The target, a YhcH/YjgK/YiaL family protein: MIFGNIAHEKTYSNINKDLLTCFEYAKNNSLVDLEKGSYAIDGEDIFVNIVEYETVEKEERFWEAHKKYIDIHYMLEGSERIDIGFIENLIQKEYKEKDDFLPLEGEANGYVTLEKGDFLICYPEDAHMTAIKVNEKNKVKKAIFKVILR

The starting design, a 67-residue minibinder: MDVASVLLRYFSFAGSRKEVNSYYKIEDKAENLSDERFEEFVELVEESDVDDNEEALELVKEFLGLN

In silico complex, binder last:
Amino acid sequence: MIFGNIAHEKTYSNINKDLLTCFEYAKNNSLVDLEKGSYAIDGEDIFVNIVEYETVEKEERFWEAHKKYIDIHYMLEGSERIDIGFIENLIQKEYKEKDDFLPLEGEANGYVTLEKGDFLICYPEDAHMTAIKVNEKNKVKKAIFKVILR
Amino acid sequence: MDVASVLLRYFSFAGSRKEVNSYYKIEDKAENLSDERFEEFVELVEESDVDDNEEALELVKEFLGLN
């Protein structure tokens, strides 16, 4: 997994080209001004979900991982805690292939605080529990890029 | 009212384009609910054994009378 900030995008110039396409999309579009919903970037291979929600207590959240797509969680407004781990260190439940959704249970290895301009790239081995309040519940606007594994 | 915060217990926004778009179309209709109807929705979600995004969306569609 890669935790970074969009202001330092040159640090990540040697990553997967489809991930770089997402950073170009973020630079060329005012994502914060997009209506909530989902937008194609390259068919179903690369897309972005523009989402708005209020952060909640950790106890109300669930672990997830994805086998077919890489996630980029990119914060546009507000902040959230994301608990992180690796699928091999968690109890894996039944994979939901239709949704590309792997539910998991267990303890986090650590966390990040995702603030405006920060991103977290989650590969298939990177389990994550998102939308956790930092201090108090707050509204967020977030971009979640989905990049198919080629 | 904030359908997203109620469903965050069950719905992954890292889902497909269809699922996320369906969610926000449904949420818009839920925002027009009276306080009484919204309380009914919260109770339904809390009593349900929702296990994935598809089940969460079907629950809300059934509550709102959508198909």

The site spans target strands carrying Ser38, Phe47, Asn49, Val51 and Tyr53, bordered by loops with charged residues such as Lys36, Glu44, Arg61 and Asp99. The binder covers it mainly with helix 1, helix 2 and the loop between them, while helix 4 reaches the edge. No experiment stands behind what follows: the structures and affinities are all predictions.

Q: What do L8Q in helix 1, A14G in the loop and E54Y in helix 4 do to the starting design?

A: Predicted affinity is far lower. Binder Leu8 nestles among target Tyr53, Val56, Arg61 and Ala131; polar Gln8 makes hydrogen bonds but gives up that packing. Binder Gly14 keeps the backbone bond to target Lys146, while Tyr54 trades a salt bridge with target Lys98 for contact with Asp99. Lost hydrophobic packing is a plausible cost, though no replacement is tested alone.

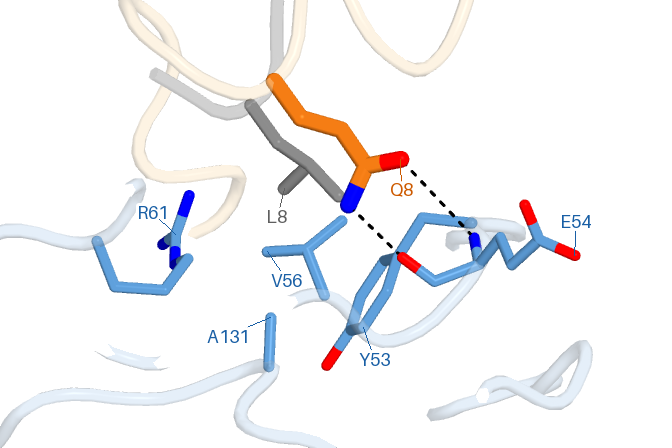
L8Q, with the old side chain gray, the new one orange, and target residues including Tyr53, Val56 and Arg61 blue. Here and below, any dashes link polar atoms that lie close in one sampled model; the discussion ignores those that don't recur across predictions.

Q: How does the loop replacement G15S fare?

A: It lowers predicted affinity. Binder Gly15 makes a backbone hydrogen bond to target Asn49, whereas Ser15 only grazes target Phe47 and Asp99. Binder Asn21 also lets go of target Ser38, suggesting that serine unsettles the fit in this background.

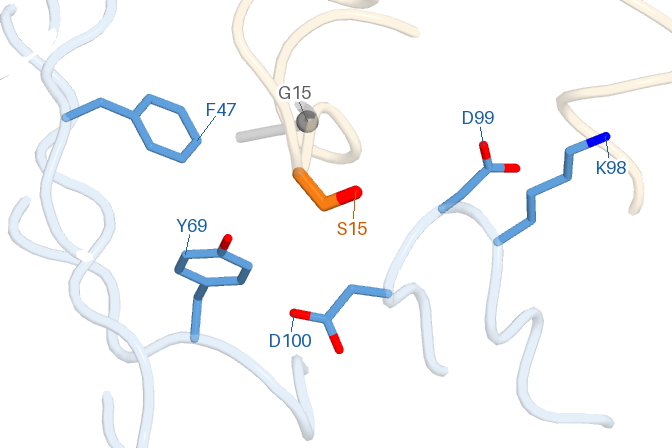
G15S near target Phe47, Lys98 and Asp99.

Q: And F13E, in the same loop?

A: Predicted affinity is much lower. Binder Phe13 rests on target Val51 and Tyr53 and bonds through its backbone to Asn49. The variant has no reliable pose, so a penalty for putting charge on this hydrophobic patch is only an inference.

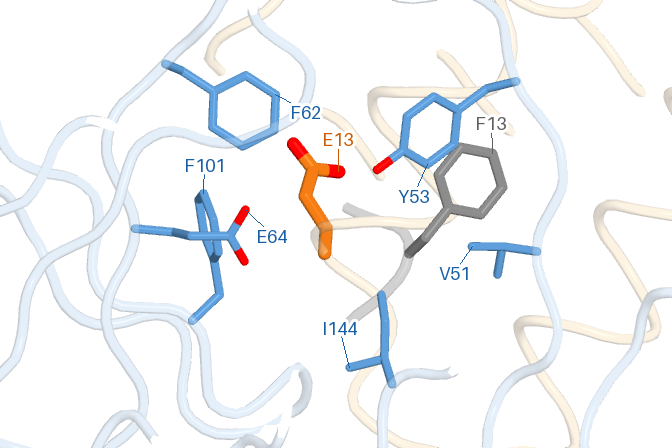
F13E laid onto the earlier design's pose, with target Val51, Tyr53 and Ile144.

Q: What follows from R17K in helix 2?

A: Far lower predicted affinity. Binder Lys17 still lies against target Ser38 and Phe47 but lacks arginine's contact with Ala40 and salt bridge to Glu44. Binder Val20 and Asn21 also lose target Ser38. Keeping the charge does not ensure keeping the surrounding fit.

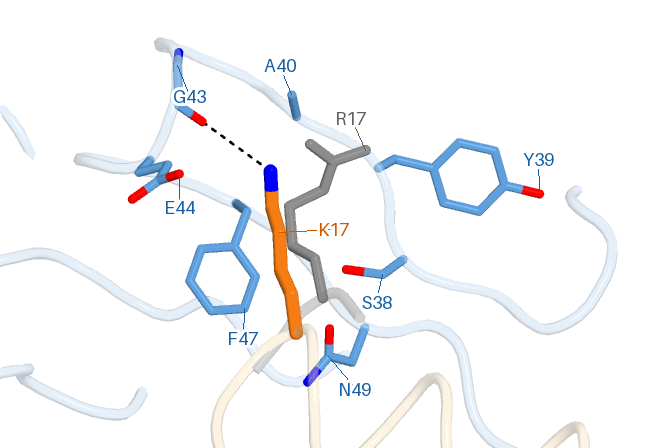
R17K with target Ser38, Ala40, Glu44 and Phe47.

Q: Suppose R9L in helix 1 comes with R17I and Y24F in helix 2?

A: Predicted affinity ends up far lower, and the binder cannot be placed with confidence. The replacements remove the groups behind three polar links: binder Arg9 to target Glu60, binder Arg17 to target Glu44, and binder Tyr24 to the backbone of target Glu52. Their separate costs are unknown.

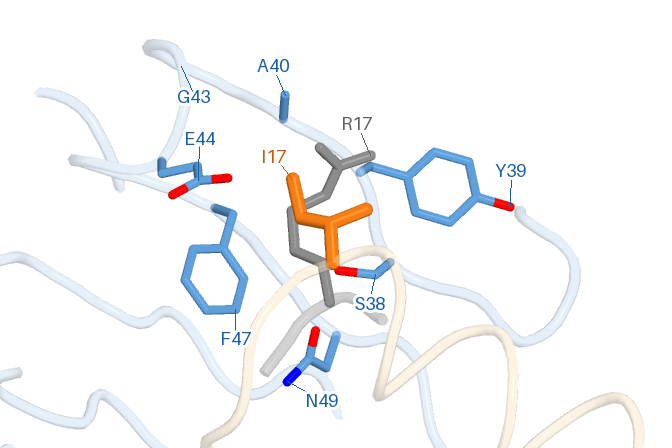
R17I with target Ser38, Glu44 and Phe47.

Q: What about Y10R in helix 1?

A: Predicted affinity is higher, and this variant becomes the running best. Both Tyr10 and Arg10 merely brush target Phe62. Elsewhere, binder Tyr24 gains contact with target Gly37, while binder Phe13 and Val20 lose some packing. The contacts do not explain the gain.

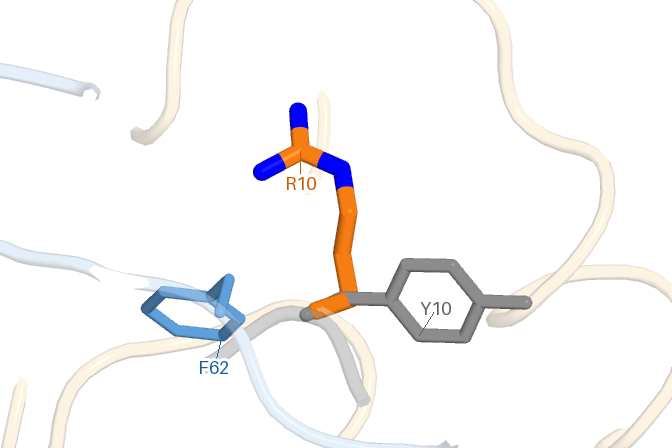
Y10R beside target Phe62.

Q: With Arg10 carried forward, what do R9L, R17I and the helix 4 replacement N53L bring?

A: Much lower predicted affinity. The pose shifts: binder Leu9 gives up the salt bridge to target Glu60 and occupies the Tyr53, Arg61 and Ala131 patch that held binder Leu8. Binder Ile17 loses the bridge to target Glu44, and Leu53 gains a backbone bond to target Asp99. The new leucine may compete with its neighbour for the same spot.

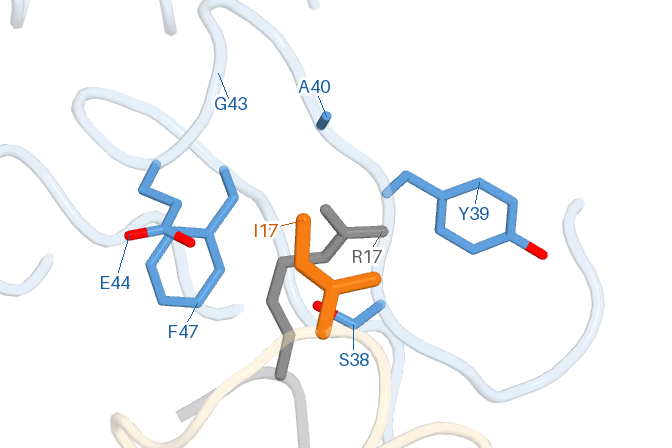
R17I with target Ala40, Glu44 and Phe47.

Q: How do L8F, R17P and E54R fare together?

A: Predicted affinity is far lower, with no dependable pose to inspect. A bulkier ring may fit poorly where binder Leu8 meets target Tyr53, and Arg54 reverses the charge that pairs with target Lys98. Binder Pro17 cannot bridge to target Glu44, but none of the three can be singled out.

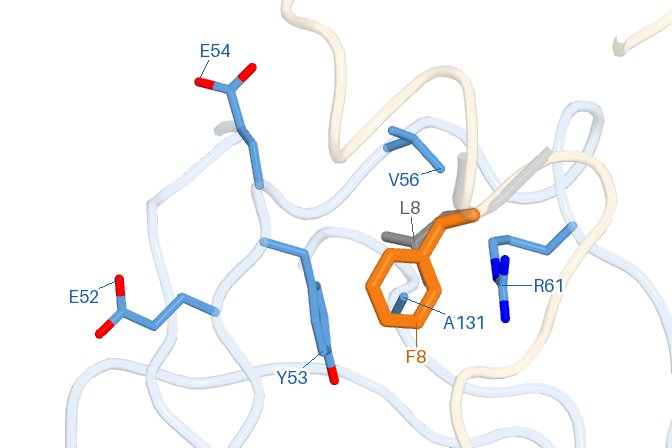
L8F with target Tyr53, Arg61 and Ala131.

Q: What does F13E do now that Arg10 is present?

A: Predicted affinity is lower than for the running best. Binder Glu13 keeps the backbone bond to target Asn49 and forms salt bridges with Arg61 and Lys142, but also approaches the target's acidic Glu64 and Glu80. Repulsion and the cost of taking a charge out of water may outweigh the new bonds.

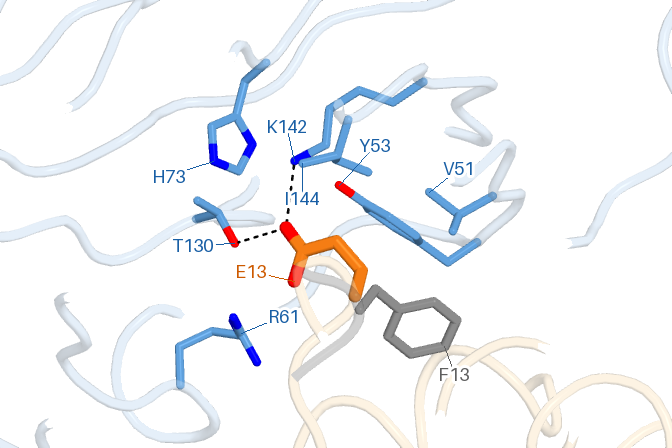
F13E with target Val51, Arg61 and Lys142.

Q: What happens with S12V in the loop, plus R17Q and Y24H?

A: Predicted affinity is about the same, and the running best stays. Binder Val12 still touches target Phe62 and Phe101 but lacks serine's bond to Glu64. Binder Gln17 loses the bridge to target Glu44 while bonding to the backbone of Gly43, and binder His24 remains against target Lys36. Gains and losses may cancel.

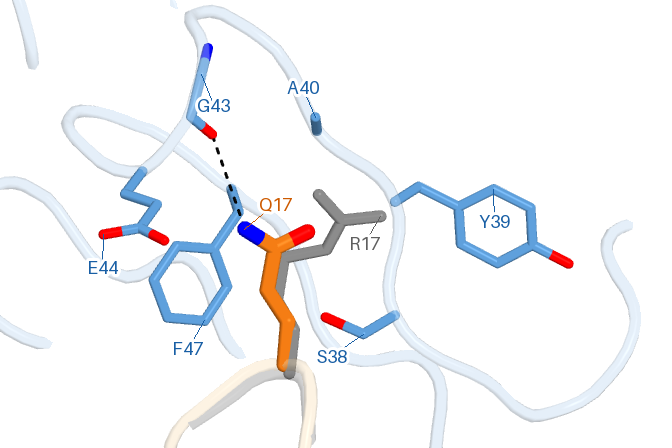
R17Q with target Ser38, Gly43 and Phe47.

Q: And A4W in helix 1, combined with G15S and Y24E?

A: Predicted affinity is higher, so all three join Arg10 in the running best. Binder Ala4 touches target Tyr53, whereas the large Trp4 reaches target Lys36 and Val51. Binder Glu24 stays by target Gly37 but leaves Lys36, so tryptophan may take over tyrosine's packing role. Binder Ser15 now keeps the backbone bond to target Asn49 that it lost when tried alone. Context seems to matter, and the credit belongs to the combination.

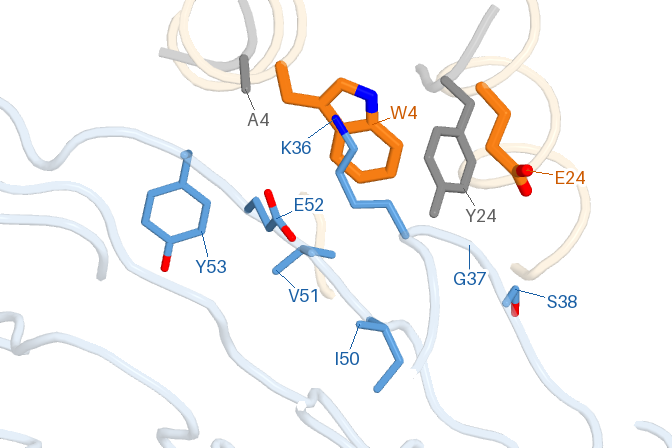
Y24E and A4W with target Lys36, Gly37 and Val51.

Q: From this running best, what do F13E, E24F and the helix 2 replacement K25E give?

A: Far lower predicted affinity, and no trustworthy pose. Binder Phe13's ring is no longer available to target Val51 and Tyr53, and a hydrophobic ring replaces binder Glu24 beside target Gly37. Binder Lys25 has no stable target contact to lose. The result agrees with the earlier F13E variants without isolating that replacement.

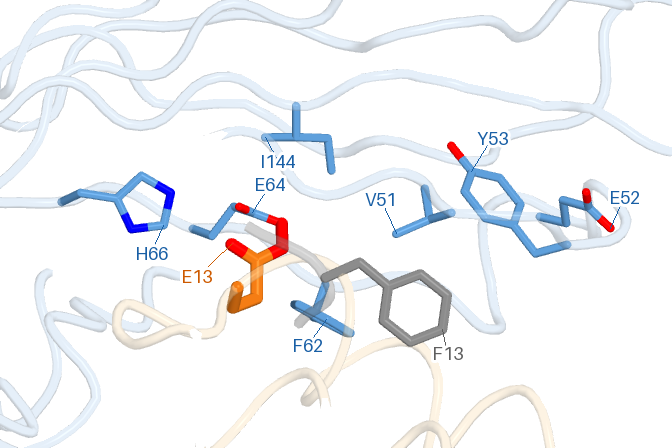
F13E with target Val51, Tyr53 and Glu64.

Q: What if W4A accompanies R17I and V20A in helix 2?

A: Predicted affinity is much lower. Binder Ala4 returns to target Tyr53, giving up Lys36 and Val51. Binder Ile17 retains packing without arginine's polar bonds, and Ala20 scarcely reaches target Ser38 and Asn49, where valine sits snugly. The binder loop's backbone bonds also rearrange. Thinner packing probably contributes.

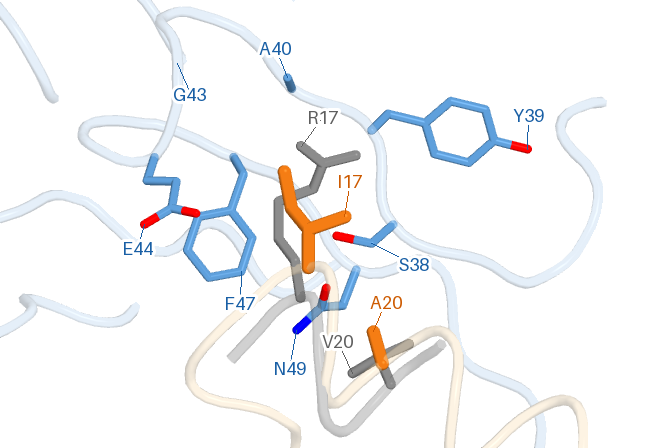
R17I and V20A with target Ser38, Phe47 and Asn49.

Q: How does R17P fare on its own?

A: Predicted affinity is essentially unchanged, and Arg17 is kept. Binder Pro17 retains only the contact with target Phe47, while binder Asp51 gains a salt bridge to target Lys96 but also nears Glu94. Proline is often tolerated near the start of a helix. The bridge to target Glu44 appears dispensable here, so its loss alone is a doubtful explanation for R17K.

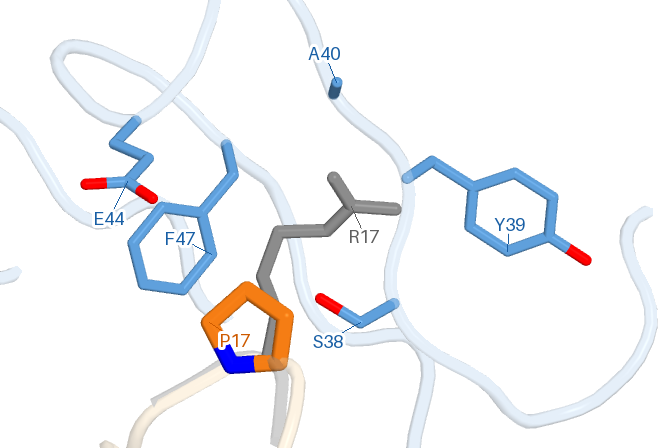
R17P with target Ser38, Glu44 and Phe47.

Q: What comes of S5T in helix 1, with S12G and N53K?

A: Predicted affinity is far lower. Binder Thr5 preserves the bond to the backbone of target Glu54, and Lys53 still touches target Asp99. Binder Gly12, however, loses target Glu64 and Phe101, and the neighbouring backbone bonds rearrange. Glycine may loosen the loop, though it is not tested alone.

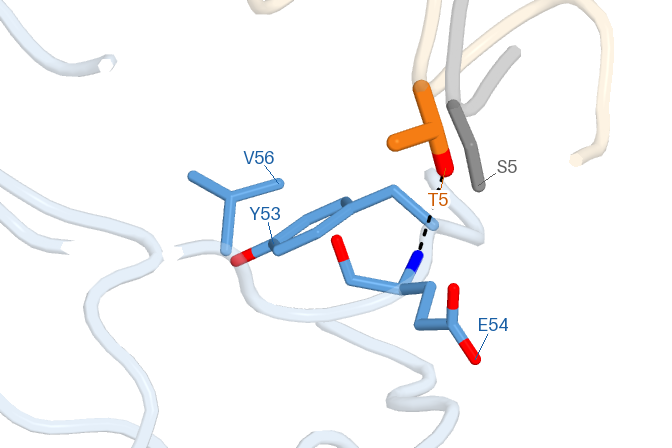
S5T with target Tyr53, Glu54 and Val56.

Q: And R10I and A14H, with E27Q in helix 2?

A: These give much lower predicted affinity. Binder His14 finds target Glu64, His66, Asp99 and Phe101 but loses the backbone bond to Lys146. Neutral Gln27 gives up the salt bridge to target Lys36, and binder Trp4 moves off that lysine and Val51. Binder Ile10 only skims target Phe62. The added contacts seem to come at the expense of the existing fit.

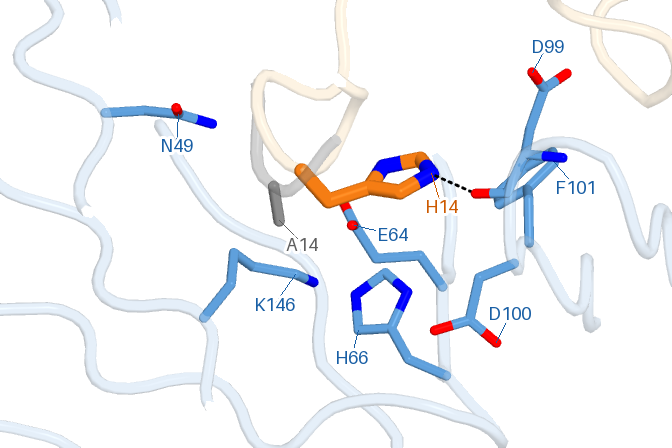
A14H with target Glu64, His66, Phe101 and Lys146.

Q: What does E24F do by itself?

A: Predicted affinity is far lower. Binder Glu24 lies against target Gly37, but the variant has no convincing pose, so contacts cannot supply the reason. Tyrosine, histidine and glutamate are all accommodated here, which suggests that a polar group matters.

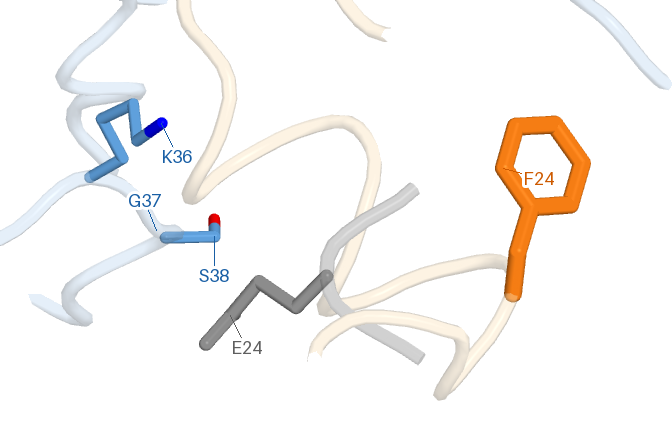
E24F laid onto the earlier design's pose, with target Lys36, Gly37 and Ser38.

The best design overall carries A4W, Y10R, G15S and Y24E. Its predicted affinity is far higher than the start's, and its interface is modelled with confidence.

Its sequence: MDVWSVLLRRFSFASSRKEVNSYEKIEDKAENLSDERFEEFVELVEESDVDDNEEALELVKEFLGLN

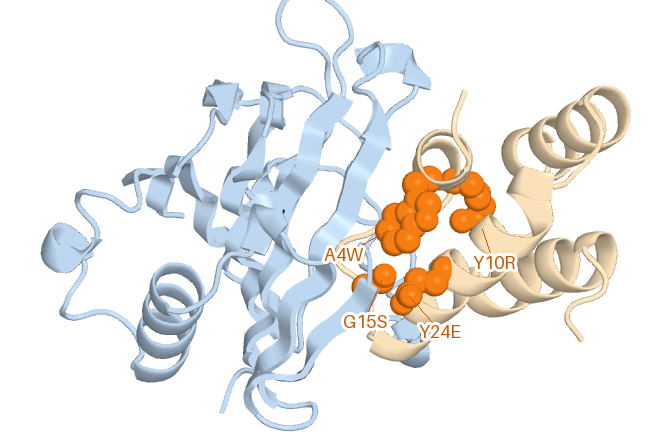
The whole final complex, with the target pale blue, the binder pale orange, and side chains that differ from the start as orange spheres.

The predictions favor a binder that covers the target's strands with hydrophobic side chains: Leu8 on target Tyr53, Phe13 on target Val51 and Tyr53, Val20 on target Ser38 and Asn49, and Trp4 on target Lys36 and Val51. Of these, only Phe13 is tested alone. They also favor a binder loop whose backbone bonds to target Asn49 and Lys146, with small residues such as Ser12 and Ala14; Ser15 is supported only alongside Trp4 and Glu24.

Around that core, the favored binder has Arg10, a polar residue at 24, and salt bridges from Arg9, Glu27 and Glu54 to target Glu60, Lys36 and Lys98, respectively. Binder position 17 keeps arginine, though proline and glutamine are tolerated in the settings tried. The predictions argue most directly against glutamate at 13, lysine at 17 and phenylalanine at 24. From combined replacements only, they also discourage isoleucine at 17, leucine at 9, glycine at 12, and the replacements tried for Leu8 and Ala14.